# Substitutions in a nanobody modelled against a TonB C-terminal domain

The target was the TonB C-terminal domain-containing protein of Rufibacter sp. DG15C.

Target sequence: MPTQDSTKVYSKEEVDAQAFFAPKKNSKNDLYNLMRFISKEYRFPGAAIRYGLSGDVLLLFTVDKQGNLTDFKVDKPMYPEIEAELIRVVQLTSGQWKPAMKDDKVVNSMFTLPWKFSVR

Starting nanobody, numbered sequentially: QVQLQESGGGLVQAGGSLRLSCAASGRTSIIYAMGWFRQAPGKEREFVATIRWSDGKTYYTDSVKGRFTISRDNAKNTVYLQMNSLKPDDTAVYYCAALRFQFFDEVPEPLFLYWGQGTQVTVSS

Predicted starting complex, target first:
Amino acid sequence: MPTQDSTKVYSKEEVDAQAFFAPKKNSKNDLYNLMRFISKEYRFPGAAIRYGLSGDVLLLFTVDKQGNLTDFKVDKPMYPEIEAELIRVVQLTSGQWKPAMKDDKVVNSMFTLPWKFSVR
Amino acid sequence: QVQLQESGGGLVQAGGSLRLSCAASGRTSIIYAMGWFRQAPGKEREFVATIRWSDGKTYYTDSVKGRFTISRDNAKNTVYLQMNSLKPDDTAVYYCAALRFQFFDEVPEPLFLYWGQGTQVTVSS
């Protein structure tokens, strides 16, 4: 007797539609709102500027069925302060997400965000 | 935070060449990539070329490949667009633009937060 697991977090490959940041009722299902929000809000910590740091970060988090963000993880963490600021900025969007869809039902899903920076 | 200023536009005959420059000032250390867009009268602004600041990797729209070359001088915080074999269809206002971050392989226009005022390029037949 199968029961839908309300705590399951679906992968990108398992869902029919990926979760997306939707700050307005008519937000389109695209990535531009999130990417622009991060680009405007992110503040480099002083060490990044002083030492001219560069990197590729892969941020993972769960978008739950209510559009809240949880379970933030950085793949292969390298620069804690740089990565913590990214998490802070992305967390500001919590509650403003449209959840992923599977078989016409909202589901919890994993969101994967690549982010590349270079300070000179 | 970042200011961009284009120069080098003008009037040129078809088949001719122009070199555009874009000088960045302000907090230039946070620029990930710079590029050029253009807007002809009555048309939407379109991508022309970008260059990644760290390693100089370049990308071009198909209609300019082989004719236009984007380059950078990191010491001067300046990007250039060498435009050869110009055609009347290249007539447009050319805008310099810059972005702070790359997220995915493609870099869409909405991520470019900093823009110059534009420089007119007119190619006469």

All structures and binding outcomes described here were computed, not measured.

## 1. S29->P and F101->Y

Built from the starting template, the S29->P, F101->Y variant was predicted to be much the weaker binder. No reliable complex emerged. In CDR1, S29 had shared a backbone hydrogen bond with target R120, while F101 in CDR3 lay against target S39, Y42, F44, W115 and F117. Proline lacks a backbone NH, and tyrosine brings a hydroxyl to a largely aromatic site, so either could have been responsible.

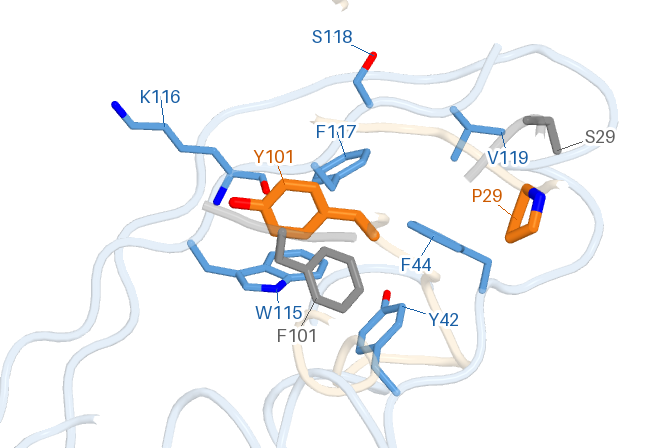
S29->P and F101->Y overlaid on the template's pose near target Y42, F44, W115 and F117, with old side chains gray, new ones orange and target residues blue. Dashes in these pictures mark polar contacts in a single prediction; some don't hold up in repeat predictions, and the text doesn't count them.

## 2. I30->L

Incorporating I30->L reduced predicted affinity. Leucine kept this CDR1 position's contact with target F44 and also reached V119, so the contacts did not explain the decline.

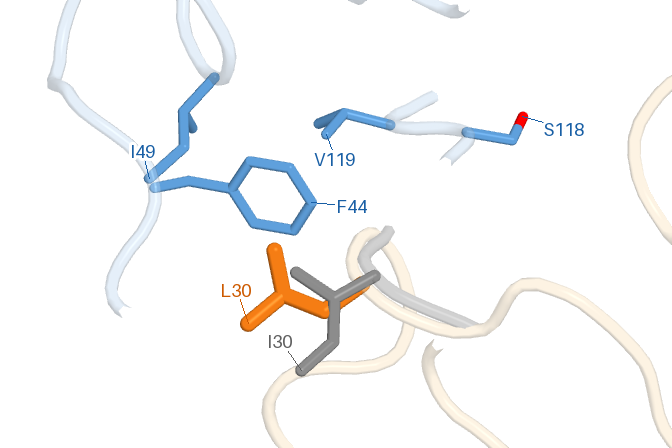
I30->L beside target F44 and V119.

## 3. W53->L

With W53->L, modelled recognition of the target improved, and this variant became the template. Both side chains rested against target R120 from CDR2. The smaller leucine may have fitted more easily beside the arginine's aliphatic stem.

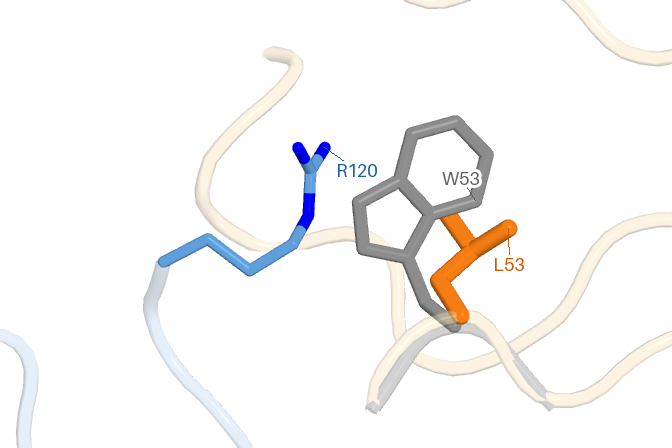
W53->L beside target R120.

## 4. Y32->H and F103->N

When Y32->H and F103->N were introduced, predicted binding was greatly weakened. The complex could not be modelled with confidence. Binder Y32 in CDR1 had covered target strand residues K116, F117 and S118, and F103 in CDR3 had met target M35, I38, L113 and W115. Both replacements were smaller and more polar, and their effects could not be separated.

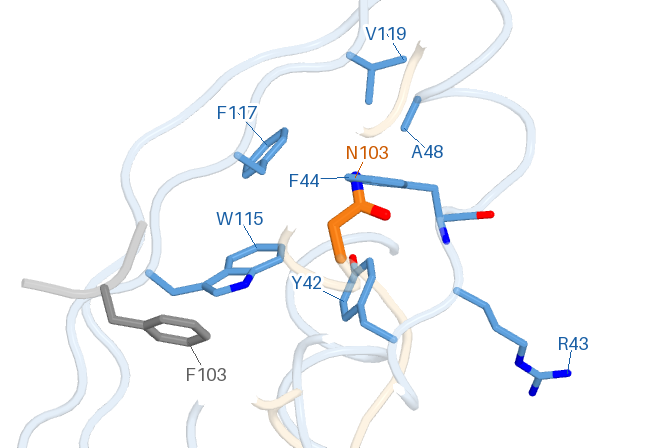
F103->N overlaid on the template's pose, with target Y42, F44, W115 and F117.

## 5. S54->D and F101->Y

S54->D with F101->Y made the nanobody a far looser binder in the prediction. Its placement was uncertain. Binder S54 in CDR2 had only grazed target S118. A second large loss involving Y101 cast suspicion on its hydroxyl, although the new negative charge might also have contributed.

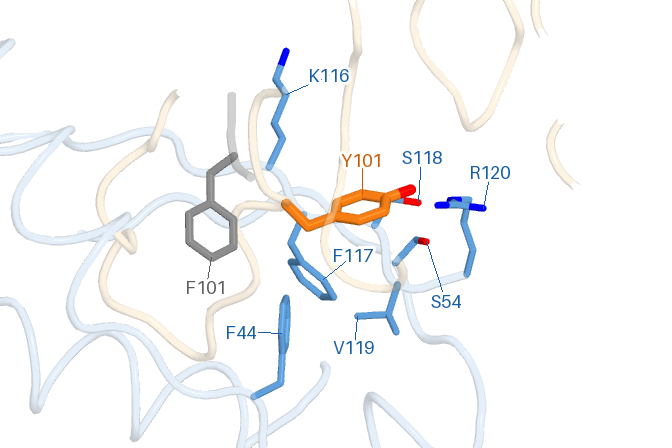
F101->Y overlaid on the template's pose, with target F44, K116 and F117.

## 6. P110->N

Set against the template, the P110->N variant was far inferior in computed binding. It had no dependable pose. The CDR3 proline had leaned on Y32 of the target helix, and a polar side chain may have been poorly accommodated there.

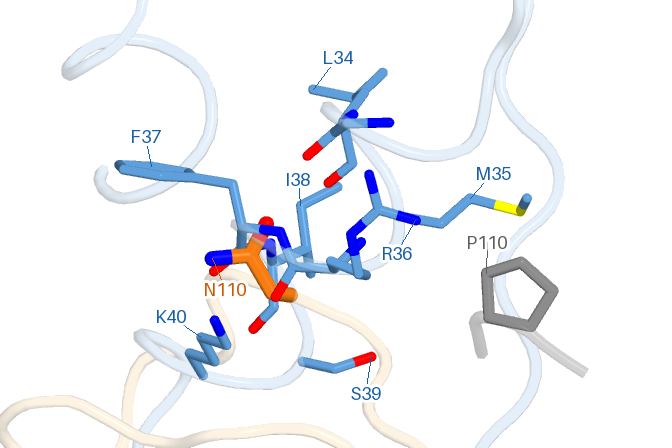
P110->N overlaid on the template's pose, near target M35, R36 and S39.

## 7. I31->V and P110->G

The I31->V, P110->G variant was predicted to be the stronger binder and became the template. In CDR1, V31 only brushed target S118 and R120, as isoleucine had. G110 exchanged proline's contact with target Y32 for a backbone hydrogen bond to target R36.

Binder P108, L111 and S29 gained packing against target M35, R36 and R120, respectively, while Q102 lost its packing on target K116. Glycine may have let CDR3 settle closer to the helix, but neither substitution was tested alone.

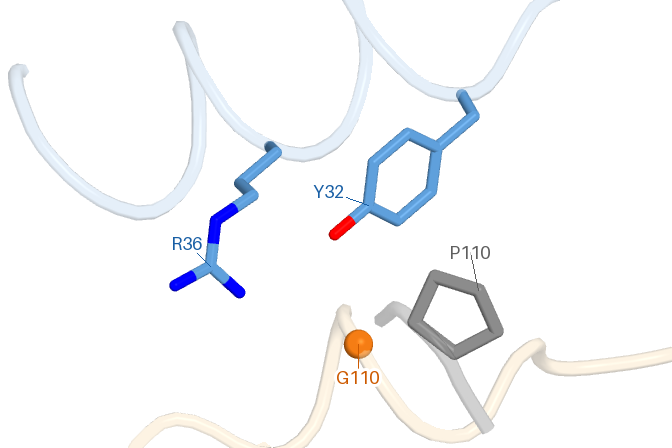
P110->G beside target Y32 and R36.

## 8. Y32->F

Incorporating Y32->F did not appreciably alter predicted affinity, and the template was kept. Phenylalanine covered the same target residues, K116, F117 and S118, although binder S29 no longer packed against target R120. The tyrosine hydroxyl thus appeared dispensable.

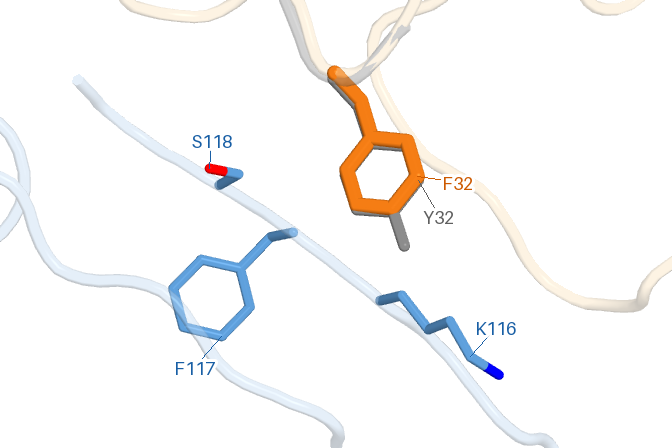
Y32->F against target K116, F117 and S118.

## 9. Y32->H and F101->V

With Y32->H and F101->V, modelled recognition deteriorated sharply. No credible pose remained. Valine probably could not span the surface from target S39 to F117 as F101 had, but histidine also put a smaller, polar ring against the target strand, leaving the cause ambiguous.

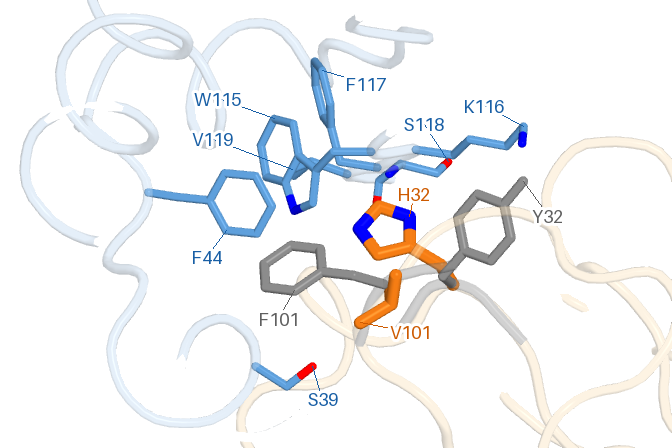
Y32->H and F101->V overlaid on the template's pose, near target F44, W115 and F117.

## 10. F103->Y

When F103->Y was introduced, predicted binding was severely weakened. Tyrosine still touched target M35 and formed hydrogen bonds to its backbone and to target S39. It gave up phenylalanine's packing on target I38, L113 and W115, however, and the backbone bond to K116. Binder S29 and P108 also lost packing on target R120 and M35. The hydroxyl seemed to draw the ring out of its hydrophobic site, a cost the new bonds did not repay.

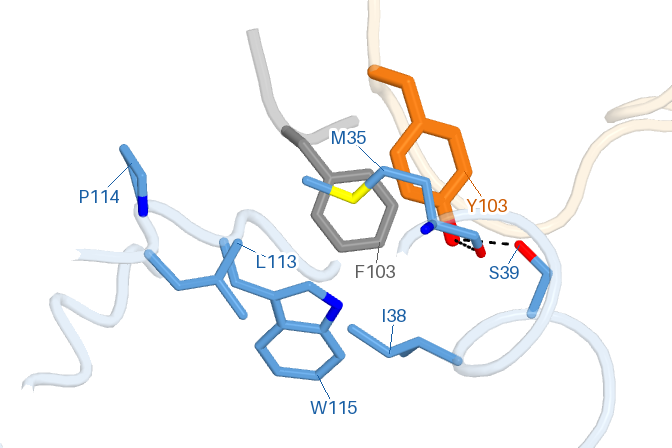
F103->Y among target M35, I38, S39 and W115.

## 11. R100->Q and F103->V

R100->Q with F103->V gave a much looser binder in the model. R100 in CDR3 had hydrogen-bonded to the backbone of target S39 and Y42, whereas glutamine reached only S39. V103 retained target M35 and L113 but lost I38, W115 and the bond to K116.

The pose shifted, bringing binder F101 onto target I38 but breaking the G110 bond to target R36 and the packing of S29 and P108 on target R120 and Y32. Either shortened side chain could have started this rearrangement.

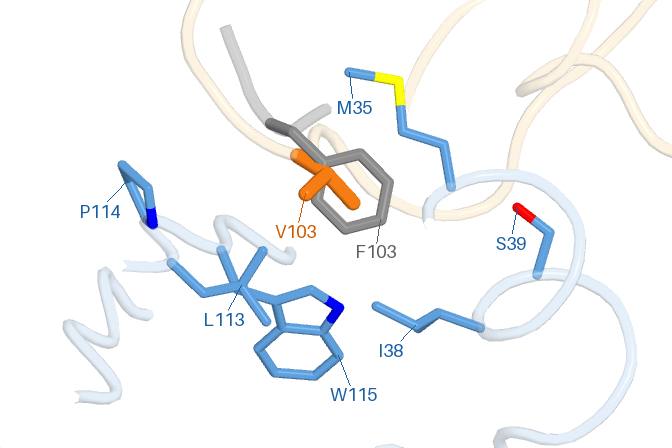
F103->V among target M35, I38, L113 and W115.

## 12. Q102->F

Compared with the template, the Q102->F variant was markedly inferior in predicted binding. This CDR3 position kept its backbone hydrogen bond with target K116, and the ring added packing on that lysine. The contacts offered no explanation for so large a loss.

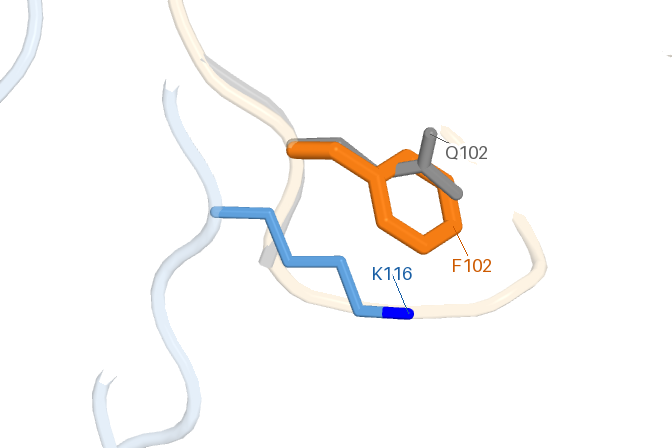
Q102->F beside target K116.

## 13. F104->T

The F104->T variant was computed to be by far the weaker binder. It could not be placed reliably. F104 in CDR3 had bridged target L31, M35 and P114, a nonpolar patch that the small, polar threonine probably could not cover.

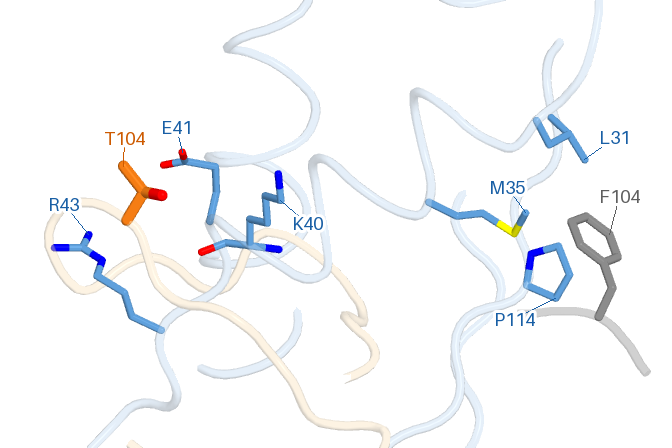
F104->T overlaid on the template's pose, near target L31, M35 and P114.

## 14. Y32->L

Incorporating Y32->L greatly reduced predicted affinity. No convincing complex was obtained. Since phenylalanine had been tolerated, the target surface at K116, F117 and S118 appeared to need a flat aromatic ring, with hydrophobicity alone being insufficient.

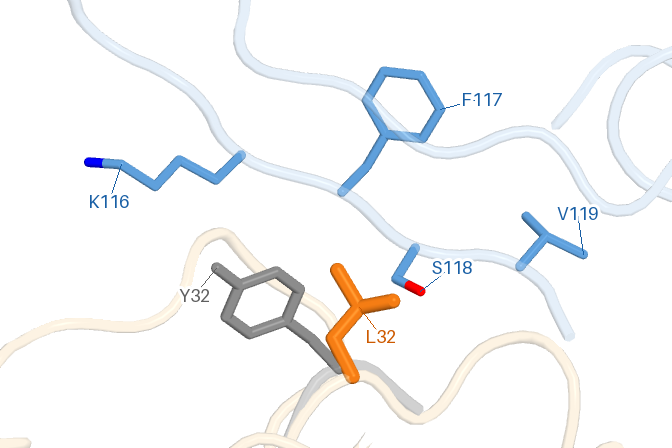
Y32->L overlaid on the template's pose, against target K116, F117 and S118.

## 15. Y32->F and L113->Y

With Y32->F and L113->Y, modelled recognition deteriorated greatly. F32 kept its contacts with the target strand, and binder Y113 in CDR3 lay on target S39 and K40 as leucine had. Binder D105 gained a salt bridge with target K116, and F101 and Q102 gained packing on target I38 and K116, while P108 left target M35. These contacts did not account for the loss, but the neutrality of Y32->F alone implicated the bulkier Y113.

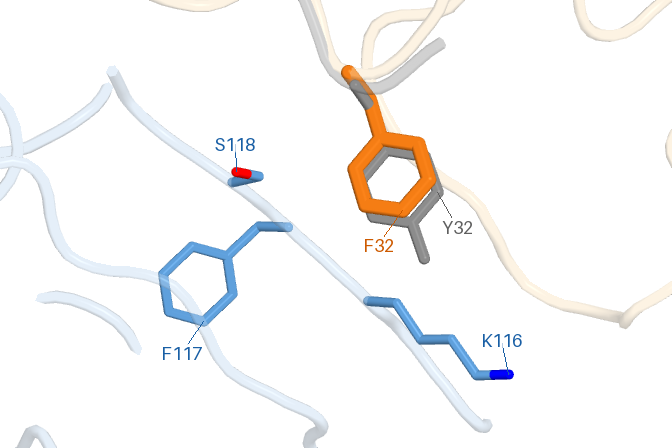
Y32->F beside target K116, F117 and S118.

## 16. Q102->E and G110->Y

When Q102->E and G110->Y were introduced, predicted binding was much weakened. The pose became too uncertain to show whether their backbone bonds to target K116 and R36 survived. Tyrosine may have crowded the target helix, though an effect of the glutamate's charge could not be excluded.

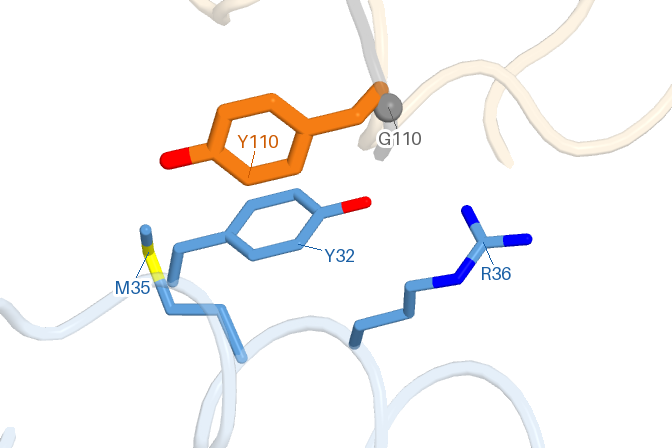
G110->Y overlaid on the template's pose, near target Y32, M35 and R36.

## 17. S54->K and R100->N

S54->K with R100->N was expected to make the nanobody a far looser binder. K54 packed against the target's own S54, where serine had skimmed target S118. Like glutamine earlier, N100 bonded to the backbone of target S39 but not Y42. This suggested that short amides lacked the necessary reach, although neither was tested alone.

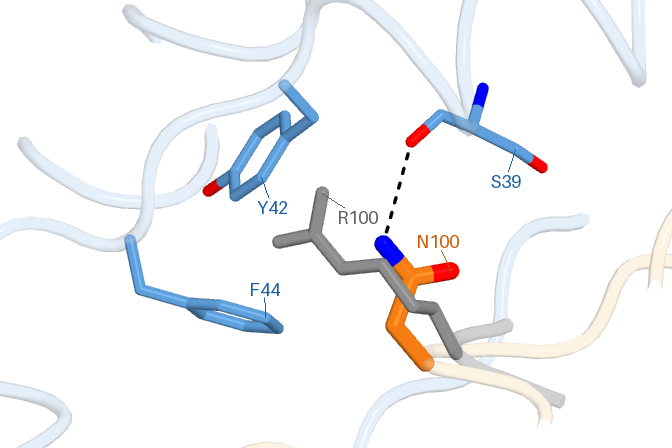
R100->N near target S39, Y42 and F44.

## 18. Y32->F and R100->K

Set against the template, the Y32->F, R100->K variant was superior in predicted binding and was adopted. F32 preserved the packing on target K116, F117 and S118. K100 kept the hydrogen bonds to the backbone of target S39 and Y42 and also lay against Y42, while binder F101 gained target I38. Because Y32->F alone had been neutral, lysine was the likelier source of the gain, perhaps by combining a charged hydrogen-bond donor with a slender chain able to pack.

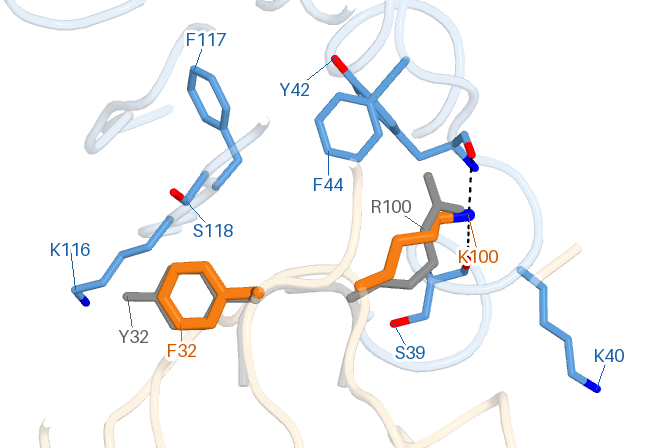
Y32->F and R100->K with target S39, Y42, K116 and F117.

## The final design and the target's preferences

The best design carried I31->V, Y32->F, W53->L, R100->K and P110->G. It was predicted to bind far better than the starting nanobody, with a confidently modelled interface.

Final sequence: QVQLQESGGGLVQAGGSLRLSCAASGRTSIVFAMGWFRQAPGKEREFVATIRLSDGKTYYTDSVKGRFTISRDNAKNTVYLQMNSLKPDDTAVYYCAALKFQFFDEVPEGLFLYWGQGTQVTVSS

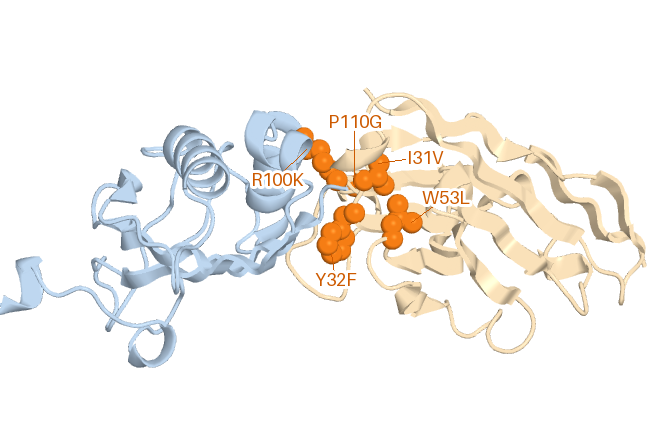
The final complex, with the target pale blue, the binder pale orange and the substituted side chains as orange spheres.

The predictions favored a CDR3 core of phenylalanines: F101 against target Y42, F44, W115 and F117, F103 against target M35, I38, L113 and W115, and F104 against target L31, M35 and P114. Every variant that shrank one of these or added a hydroxyl fared much worse, although F101 was only changed in combination. Along the target strand, they favored tyrosine or phenylalanine at binder position 32 and the native Q102, whose backbone paired with target K116.

Binder position 100 was best served by a long, positively charged side chain reaching the backbone of target S39 and Y42. Glycine at 110, introduced alongside V31, suited the approach to target R36. At the margins, the models preferred isoleucine at binder position 30 and leucine at 53 and 113.

The predictions argued against leucine at binder position 32, asparagine at 110, phenylalanine at 102 and probably tyrosine at 113. Added contacts were no guarantee of improvement, particularly when hydrogen bonds came at the expense of the hydrophobic core.